# Binding an SGNH hydrolase-type esterase from Rhodospirillales

Target, an SGNH hydrolase-type esterase domain-containing protein: MKRVCFVGASTVEGQGDENSLGWPGRLAALERQTGRAFIPYNLGVRGQTLREIRARAKAECAARIQDPKSDLIVLGTGMNDLARIGTGAFRTPQRRTLADFTQLVEELAALAPLIVVGPFPVFEPKMPFHSAVSGMNFDFKNQDIEEAAENYAKICAARQMPYLNLFQPLSSDPDYMAGLQANDGLHSNGAGYQAIAGKLHVWHPWRTSAR

Starting design, a 94-residue minibinder: MAKLSFKNVDELEDFFDELVADWEANKGMDDLDALDEMGEEFYIVLANAFPRLKRSGISKKDRKKLERIDKIGRKTHEKVYDRIDEVEEERRRR

Modelled complex:
Amino acid sequence: MKRVCFVGASTVEGQGDENSLGWPGRLAALERQTGRAFIPYNLGVRGQTLREIRARAKAECAARIQDPKSDLIVLGTGMNDLARIGTGAFRTPQRRTLADFTQLVEELAALAPLIVVGPFPVFEPKMPFHSAVSGMNFDFKNQDIEEAAENYAKICAARQMPYLNLFQPLSSDPDYMAGLQANDGLHSNGAGYQAIAGKLHVWHPWRTSAR
Amino acid sequence: MAKLSFKNVDELEDFFDELVADWEANKGMDDLDALDEMGEEFYIVLANAFPRLKRSGISKKDRKKLERIDKIGRKTHEKVYDRIDEVEEERRRR
């Protein structure tokens, strides 16, 4: 049975999903129902920058990959670095974000086949998101996320890595957007995560990755 | 670990001043984990300072402190990441 490592931060972890599955767990359930069962490893850690993910992702994936020819890594991150400090600078300077993303893609692709899912839109009227646990403010703008998603697409294309840009499809998805609105504007709910899983389920590179 | 919240502007300023002093004492270091932690600490300080600057009724004294924190903090935050770039480039040459 194929193993799949899902690497990222809170949106991979599934924060806000009342059933604690996130889109990786919901995708696993969809694939089982259609005869494509796989072993999911959810490696999301809330709040992490790309650099923080780089510090652990290679080792965590290496511990779980059993067959580097058929097992798969799915990278679903690149958002937390884009948080703004007020109206000005990013949490991580954009040159650093793109360098970290590039290095992460290269490091993971060396372990097993890699596919990448871009960052998701937020509900801007609820920004900034204030984490009571971390004390941090996460002030995101959809313009920044969309631009980053396009830059990640270029980086992936240059390396022949399949990339799914869900920014526009999710911006108009009523379940995803209602979930953001019902929650904190940053993390959707179970219906929203189900909508994300459904879009990956029908995505051609995902459907052919079973080879 | 890093301080996550501050009771008032004076507490925020005390933490910020210590953080700047720690940066000045260590700006040549090669420890990427420590540098990354400093980058996050400057982000935390700035993310706490900005909402306080926007509050109505803020005293002139507090506004002056927060404006200094914002100006110096943004500049120093960028310098921390410049140092990370330098360390990573140097390691690539080895």

The target's site combined an arginine-rich patch (R51, R91, R95, R96), flanked by acidic E52 and D100, with a nonpolar stretch around I85, M136 and F138. The binder approached it mainly with its second and third helices. All structures and outcomes here were computed, and none was measured in an assay. Each round edited the template, the best design up to that point.

## The arginine patch and its surroundings

Round 1 combined E40Q, Y81L and D85Q, for a large predicted loss in affinity. In the template, E40 had paired with target R91, Y81 had rested against P93 and R96, and D85 had formed salt bridges with R95 and R96. The variant had no reliable pose, perhaps because neutral amides replace carboxylates poorly beside arginines.

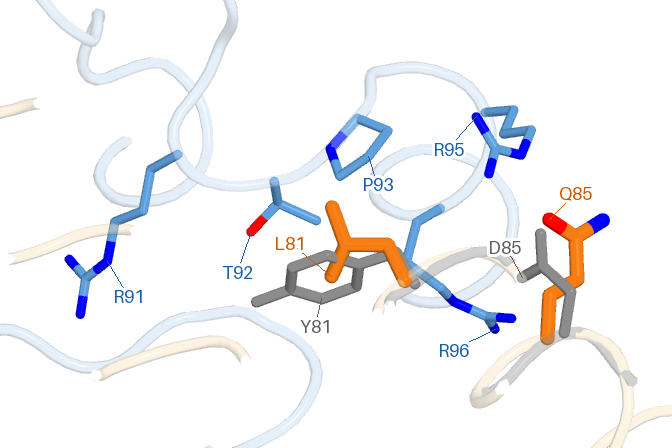
Y81L and D85Q overlaid on the earlier pose near target P93, R95 and R96, with old side chains gray, new ones orange and target residues blue. These views use one predicted model apiece and draw its polar contacts as dashes; the text counts only contacts that most of the models share.

After round 2's E40R, F50S and R74D, the modelled interface was plausibly far less stable. F50 had touched target G86, and R74 had hydrogen-bonded to the backbone of I85. No dependable pose emerged, so repulsion between binder R40 and target R91 was only a possible cause.

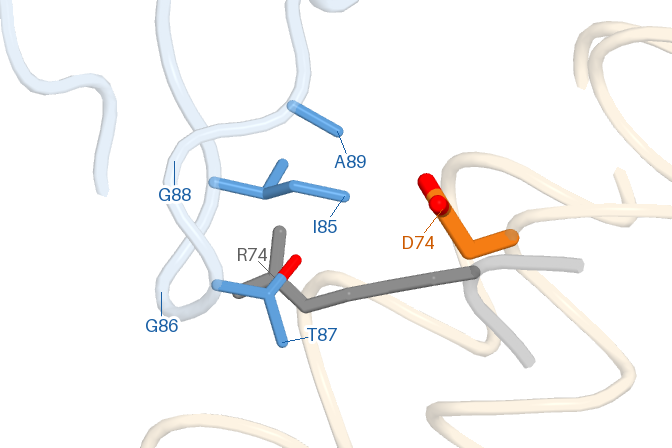
R74D beside target I85, G86 and T87.

Once round 3 made E40D, L46Y and D85I, the predicted interaction was severely undermined. The edits shortened the acid facing target R91, enlarged the side chain on I85 and removed the charge facing R95 and R96. With the pose uncertain, their effects could not be separated.

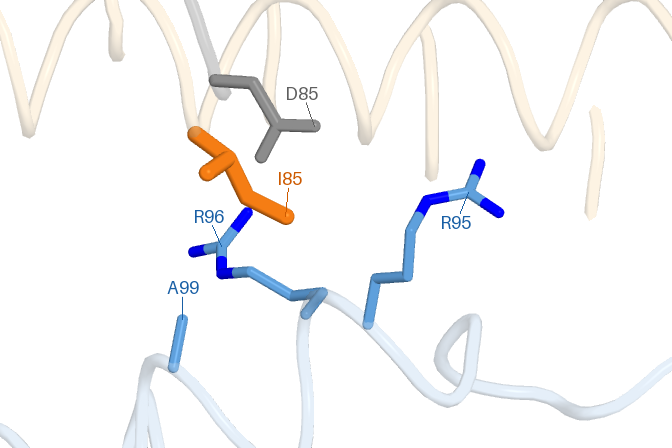
D85I near target R95, R96 and A99.

Round 4's D36Y, in the second helix, greatly strengthened predicted binding. D36 had formed a salt bridge with target R51 but lay near the like-charged E52. Y36 lay against R51, R96 and D100 and hydrogen-bonded to R96 and D100. Tyrosine probably suited this mixed-charge spot because its uncharged ring can cover arginine side chains while its hydroxyl donates and accepts hydrogen bonds. This design became the template.

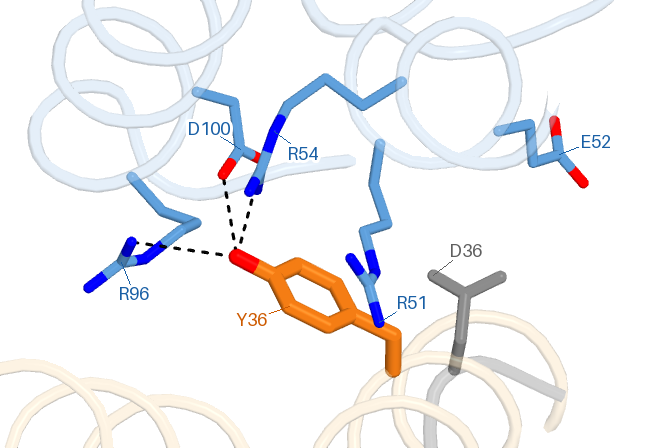
D36Y among target R51, E52, R96 and D100.

## The nonpolar stretch around I85

With Y43F, A47V and F50V, the round 5 binder was expected to bind far less avidly than the template. F43 kept the tyrosine's contacts with target I85, R91 and F138 and added M136. Position 47 moved from M136 to I85 and N137, while V50 lost touch with G86. Shrinking residue 50 may have loosened this edge, but no edit was isolated.

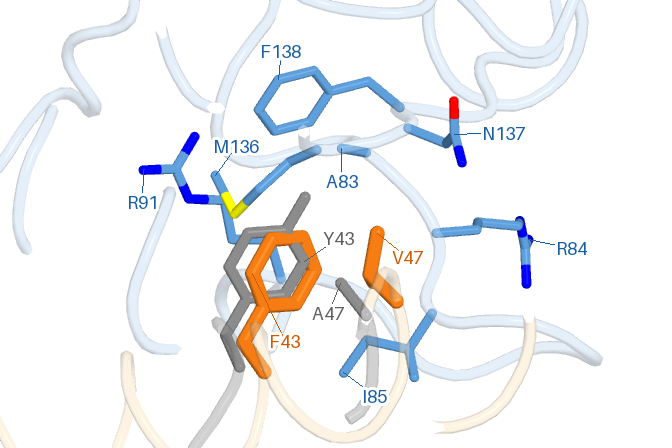
Y43F and A47V near target I85, R91, M136 and F138.

Round 6, with E40A, Y43M and A47E, brought a steep fall in computed affinity. It removed the acid paired with target R91 and the ring against I85 and F138, and put a charge where alanine had met nonpolar M136. Any of these might explain why no trustworthy pose was found.

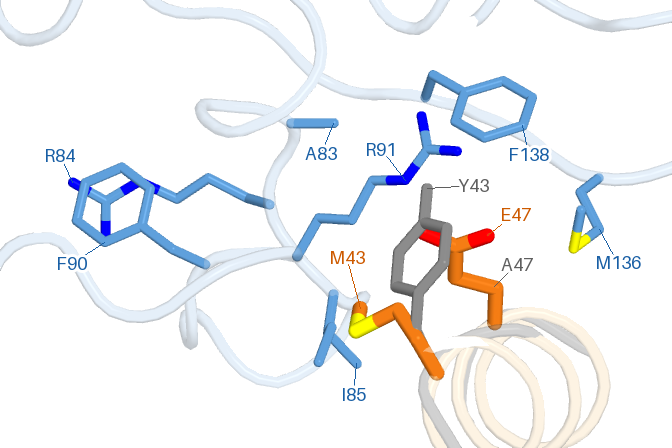
Y43M and A47E overlaid on the earlier pose near target I85, R91 and M136.

## Around R91 and R96

After H77I in round 7, the predicted interface was plausibly much less stable. On the third helix, H77 had hydrogen-bonded to the backbone of target R91 and leaned on P93. Isoleucine, whose side chain cannot form that bond, made no lasting contact, and the binder adopted a different pose. The histidine probably helped to position the binder.

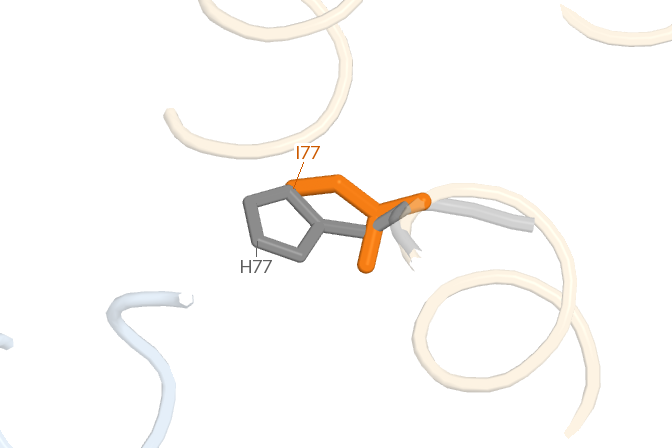
H77I with the old binder overlaid on the new pose, where no target residue is near enough to be drawn.

Once I84D was made in round 8, the modelled interaction was preserved at about the template's level. Nonpolar contact with target R96 gave way to salt bridges with R51 and R96. However, binder D33 lost its pairing with R51, and Y36 turned from R96 toward T49 and E52. Gains and losses apparently cancelled, and I84 stayed.

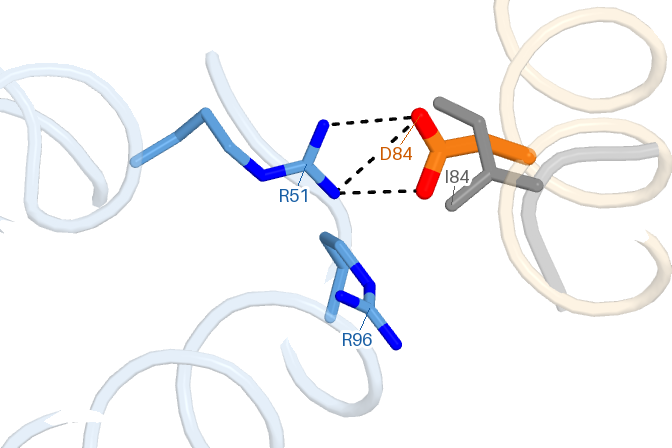
I84D with target R51 and R96.

Round 9's Y36Q, R74F and D85E sharply weakened predicted binding and left the pose unresolved. In this template R74 had only grazed target residues T87 to A89. The likelier causes were removing the ring between R51 and R96 or lengthening the acid paired with R95 and R96.

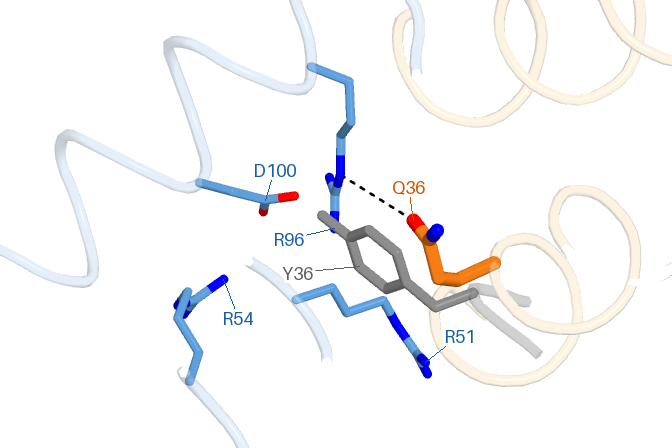
Y36Q near target R51, R96 and D100.

Carrying D33M, Y36R and R92F, the round 10 binder was expected to bind much less avidly, and it had no credible pose. Binder R92 had scarcely reached target Q103, whereas D33 and Y36 had both engaged R51. Removing an acid and adding a positive charge there could have turned attraction into repulsion.

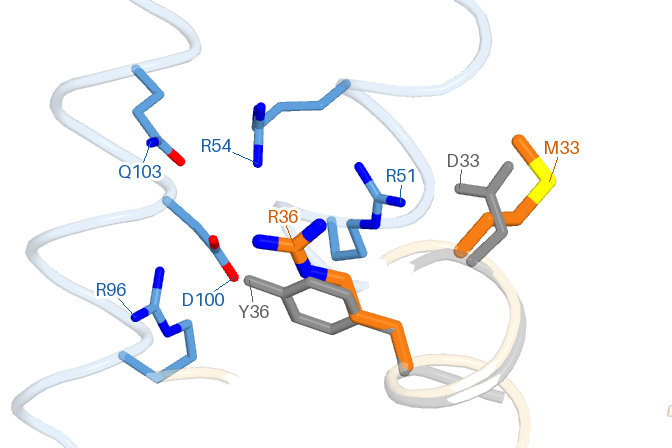
Y36R and D33M overlaid on the earlier pose near target R51, R96 and D100.

Round 11 tested E40H alone, with a large loss in predicted affinity. The glutamate's salt bridge to target R91 was reduced to a glancing contact. That pairing evidently outweighed any repulsion from nearby E52. This may also partly explain the earlier losses involving position 40, although even aspartate had appeared in a losing combination.

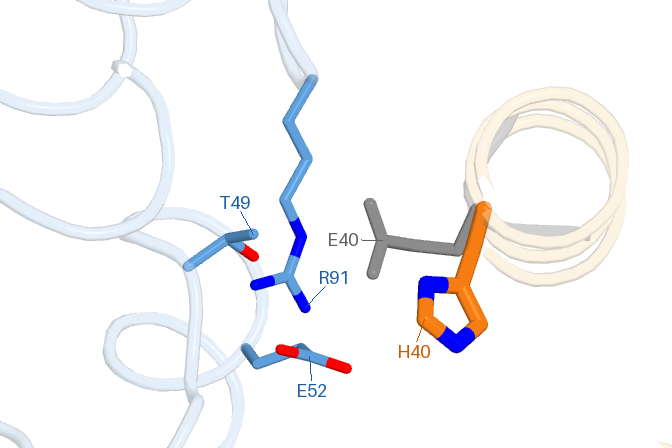
E40H near target T49, E52 and R91.

## The flanks at Q103 and M136

After A47V, S56P and E88D in round 12, the computed interface was plausibly more stable. D88 kept its salt bridge with target R96, gained a hydrogen bond to Q103 and no longer crowded the like-charged D100. V47 only brushed R84, I85 and N137, loop residue 56 stayed clear of the target, and binder K3 gained contact with S134. The shorter acid may have fitted better, though credit could not be assigned. All three edits entered the template.

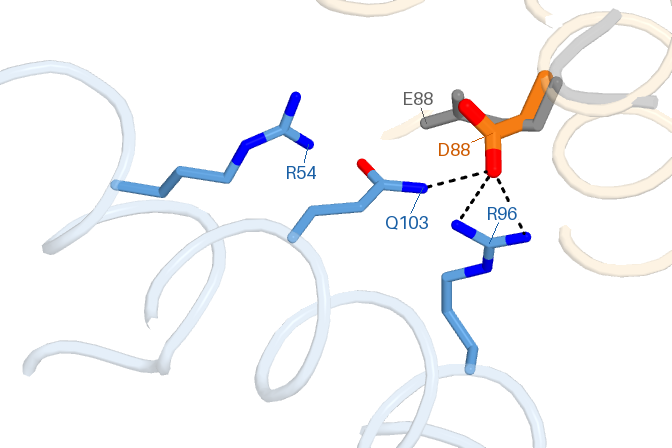
E88D with target R54, R96 and Q103.

Once round 13 introduced I44F, P51M and D70I, the predicted interaction was strengthened. F44 kept the isoleucine's contact with target M136 and reached F138. M51 met M136 and N137, where proline had made no stable contact, and F50 gained I85. Position 70 remained outside the interface. Broader nonpolar coverage was a likely reason, and replacing proline may also have steadied the helix. All three edits were carried forward.

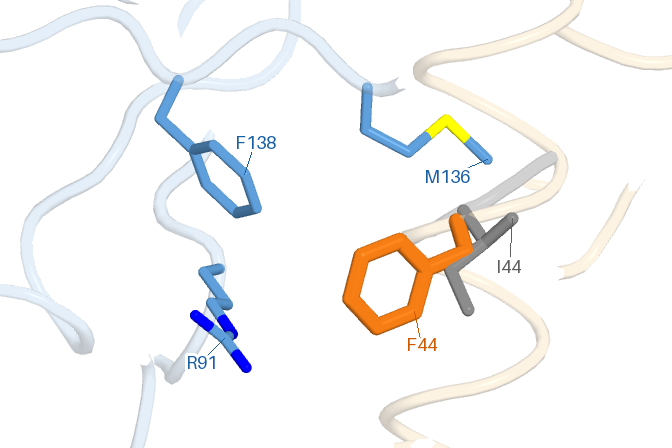
I44F near target R91, M136 and F138.

## The helix faces along I85 and R95

Round 14's E40Y, L46K and Y81R heavily weakened predicted binding, and no convincing pose remained. The acid facing target R91 was gone, a charge replaced the leucine on I85, and arginine replaced the ring beside P93 and R96. Each was a plausible mismatch, and the first echoed E40H.

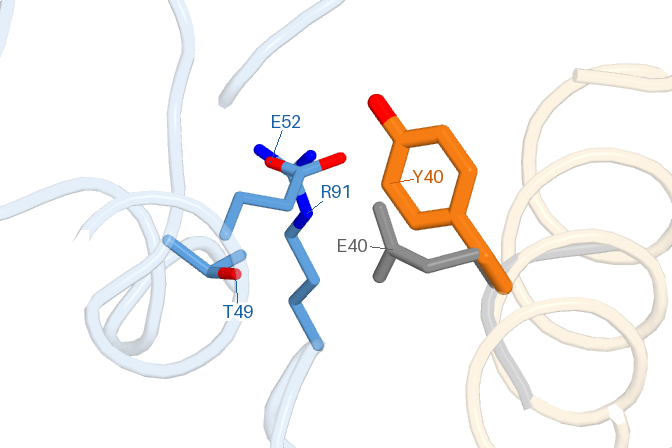
E40Y overlaid on the earlier pose near target T49, E52 and R91.

With D22E, Y43F and F50V, the round 15 binder was expected to bind about as avidly as the template, which was retained. Position 22 lay away from the target. F43 reproduced the contacts with I85, R91 and F138, suggesting a dispensable hydroxyl, while V50 only skimmed I85 and G86. Y43F and F50V had been part of round 5's loss, so the newer contacts of F44 and M51 may have compensated.

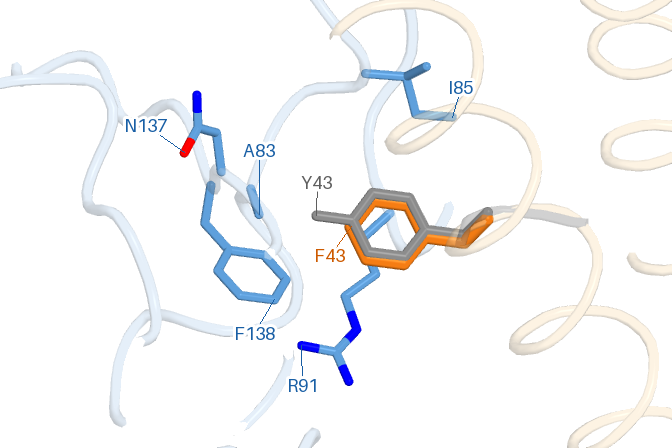
Y43F near target I85, R91 and F138.

Round 16 combined V47H, F50S and E78V, and computed affinity dropped substantially. V47 had rested on target M136 in this template; H47 added contacts with I85 and N137, including a hydrogen bond to the N137 backbone. Yet binder M51 lost M136 and N137, S50 hardly reached I85, and V78 gave up a salt bridge with R95. The new contacts apparently could not repay these losses.

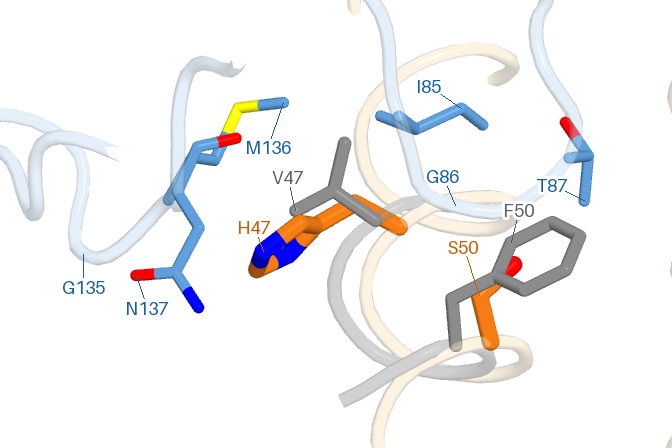
V47H and F50S near target I85, G86, M136 and N137.

After F50Y in round 17, the modelled interface was plausibly as stable as before. Tyrosine lay against target I85 and G86 as phenylalanine had, and its hydroxyl found no evident partner. The template kept F50.

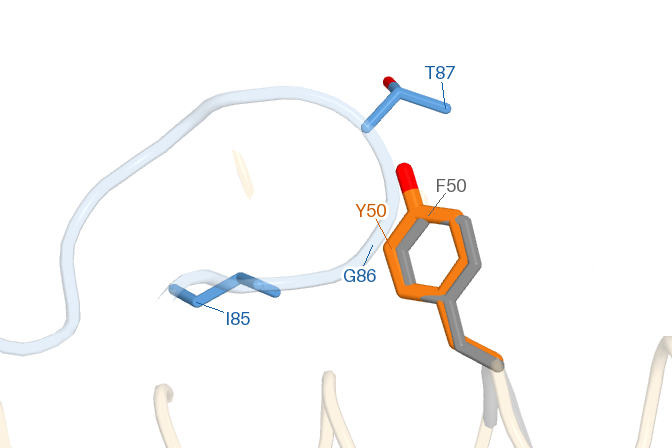
F50Y beside target I85, G86 and T87.

Once D82G was made in round 18, the predicted interaction was essentially preserved. Glycine gave up a salt bridge with target R95, perhaps cheaply because binder E78 and D85 also paired with that arginine in the template. D82 was retained.

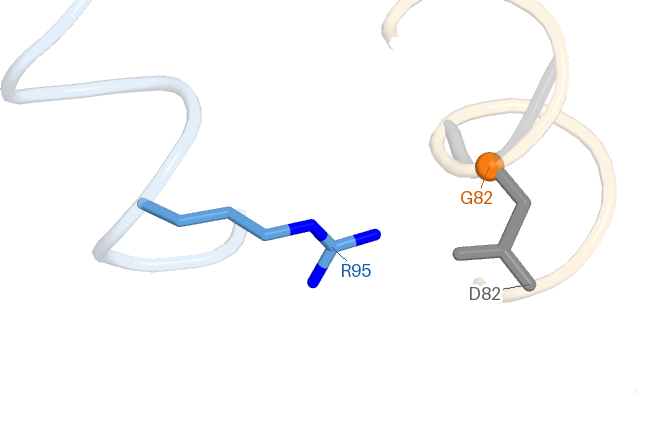
D82G near target R95.

## What the target wants from a binder

The best design came from round 13 and carried D36Y, I44F, A47V, P51M, S56P, D70I and E88D. It had a confidently modelled interface and was predicted to bind far better than the starting design.

Final sequence: MAKLSFKNVDELEDFFDELVADWEANKGMDDLDALYEMGEEFYFVLVNAFMRLKRPGISKKDRKKLERIIKIGRKTHEKVYDRIDEVDEERRRR

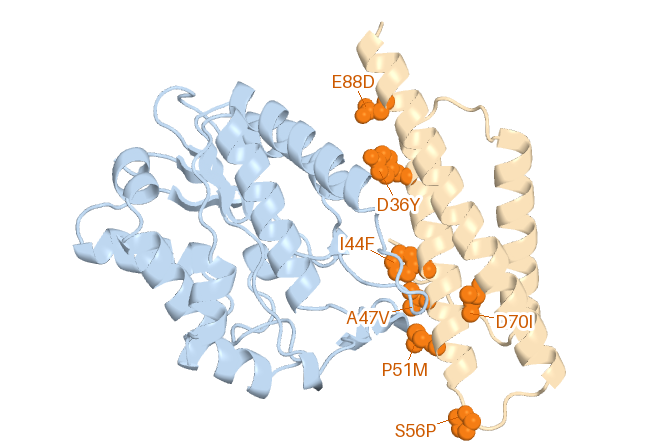
The final complex, with the target pale blue, the binder pale orange and side chains that differ from the start as orange spheres.

The predictions favored three binder residues most clearly, each tested by a single edit: tyrosine at 36 against target R51, R96 and D100, glutamate at 40 paired with R91, and histidine at 77 bonded to the R91 backbone.

Less directly, they favored a ring at 43 and nonpolar side chains at 44, 46, 47 and 51 over target I85, M136 and F138. They also supported keeping Y81 against P93 and R96, with acids at 33, 78, 85 and 88 facing the arginines. Positions 50, 82 and 84 tolerated some change, although serine at 50 appeared only in predicted losses.

The predictions argued against giving up the contacts with target R91 and, more tentatively, against positive charge facing the arginines or any charge on the nonpolar stretch. A new salt bridge or hydrogen bond brought no predicted gain when neighboring contacts were lost along with it.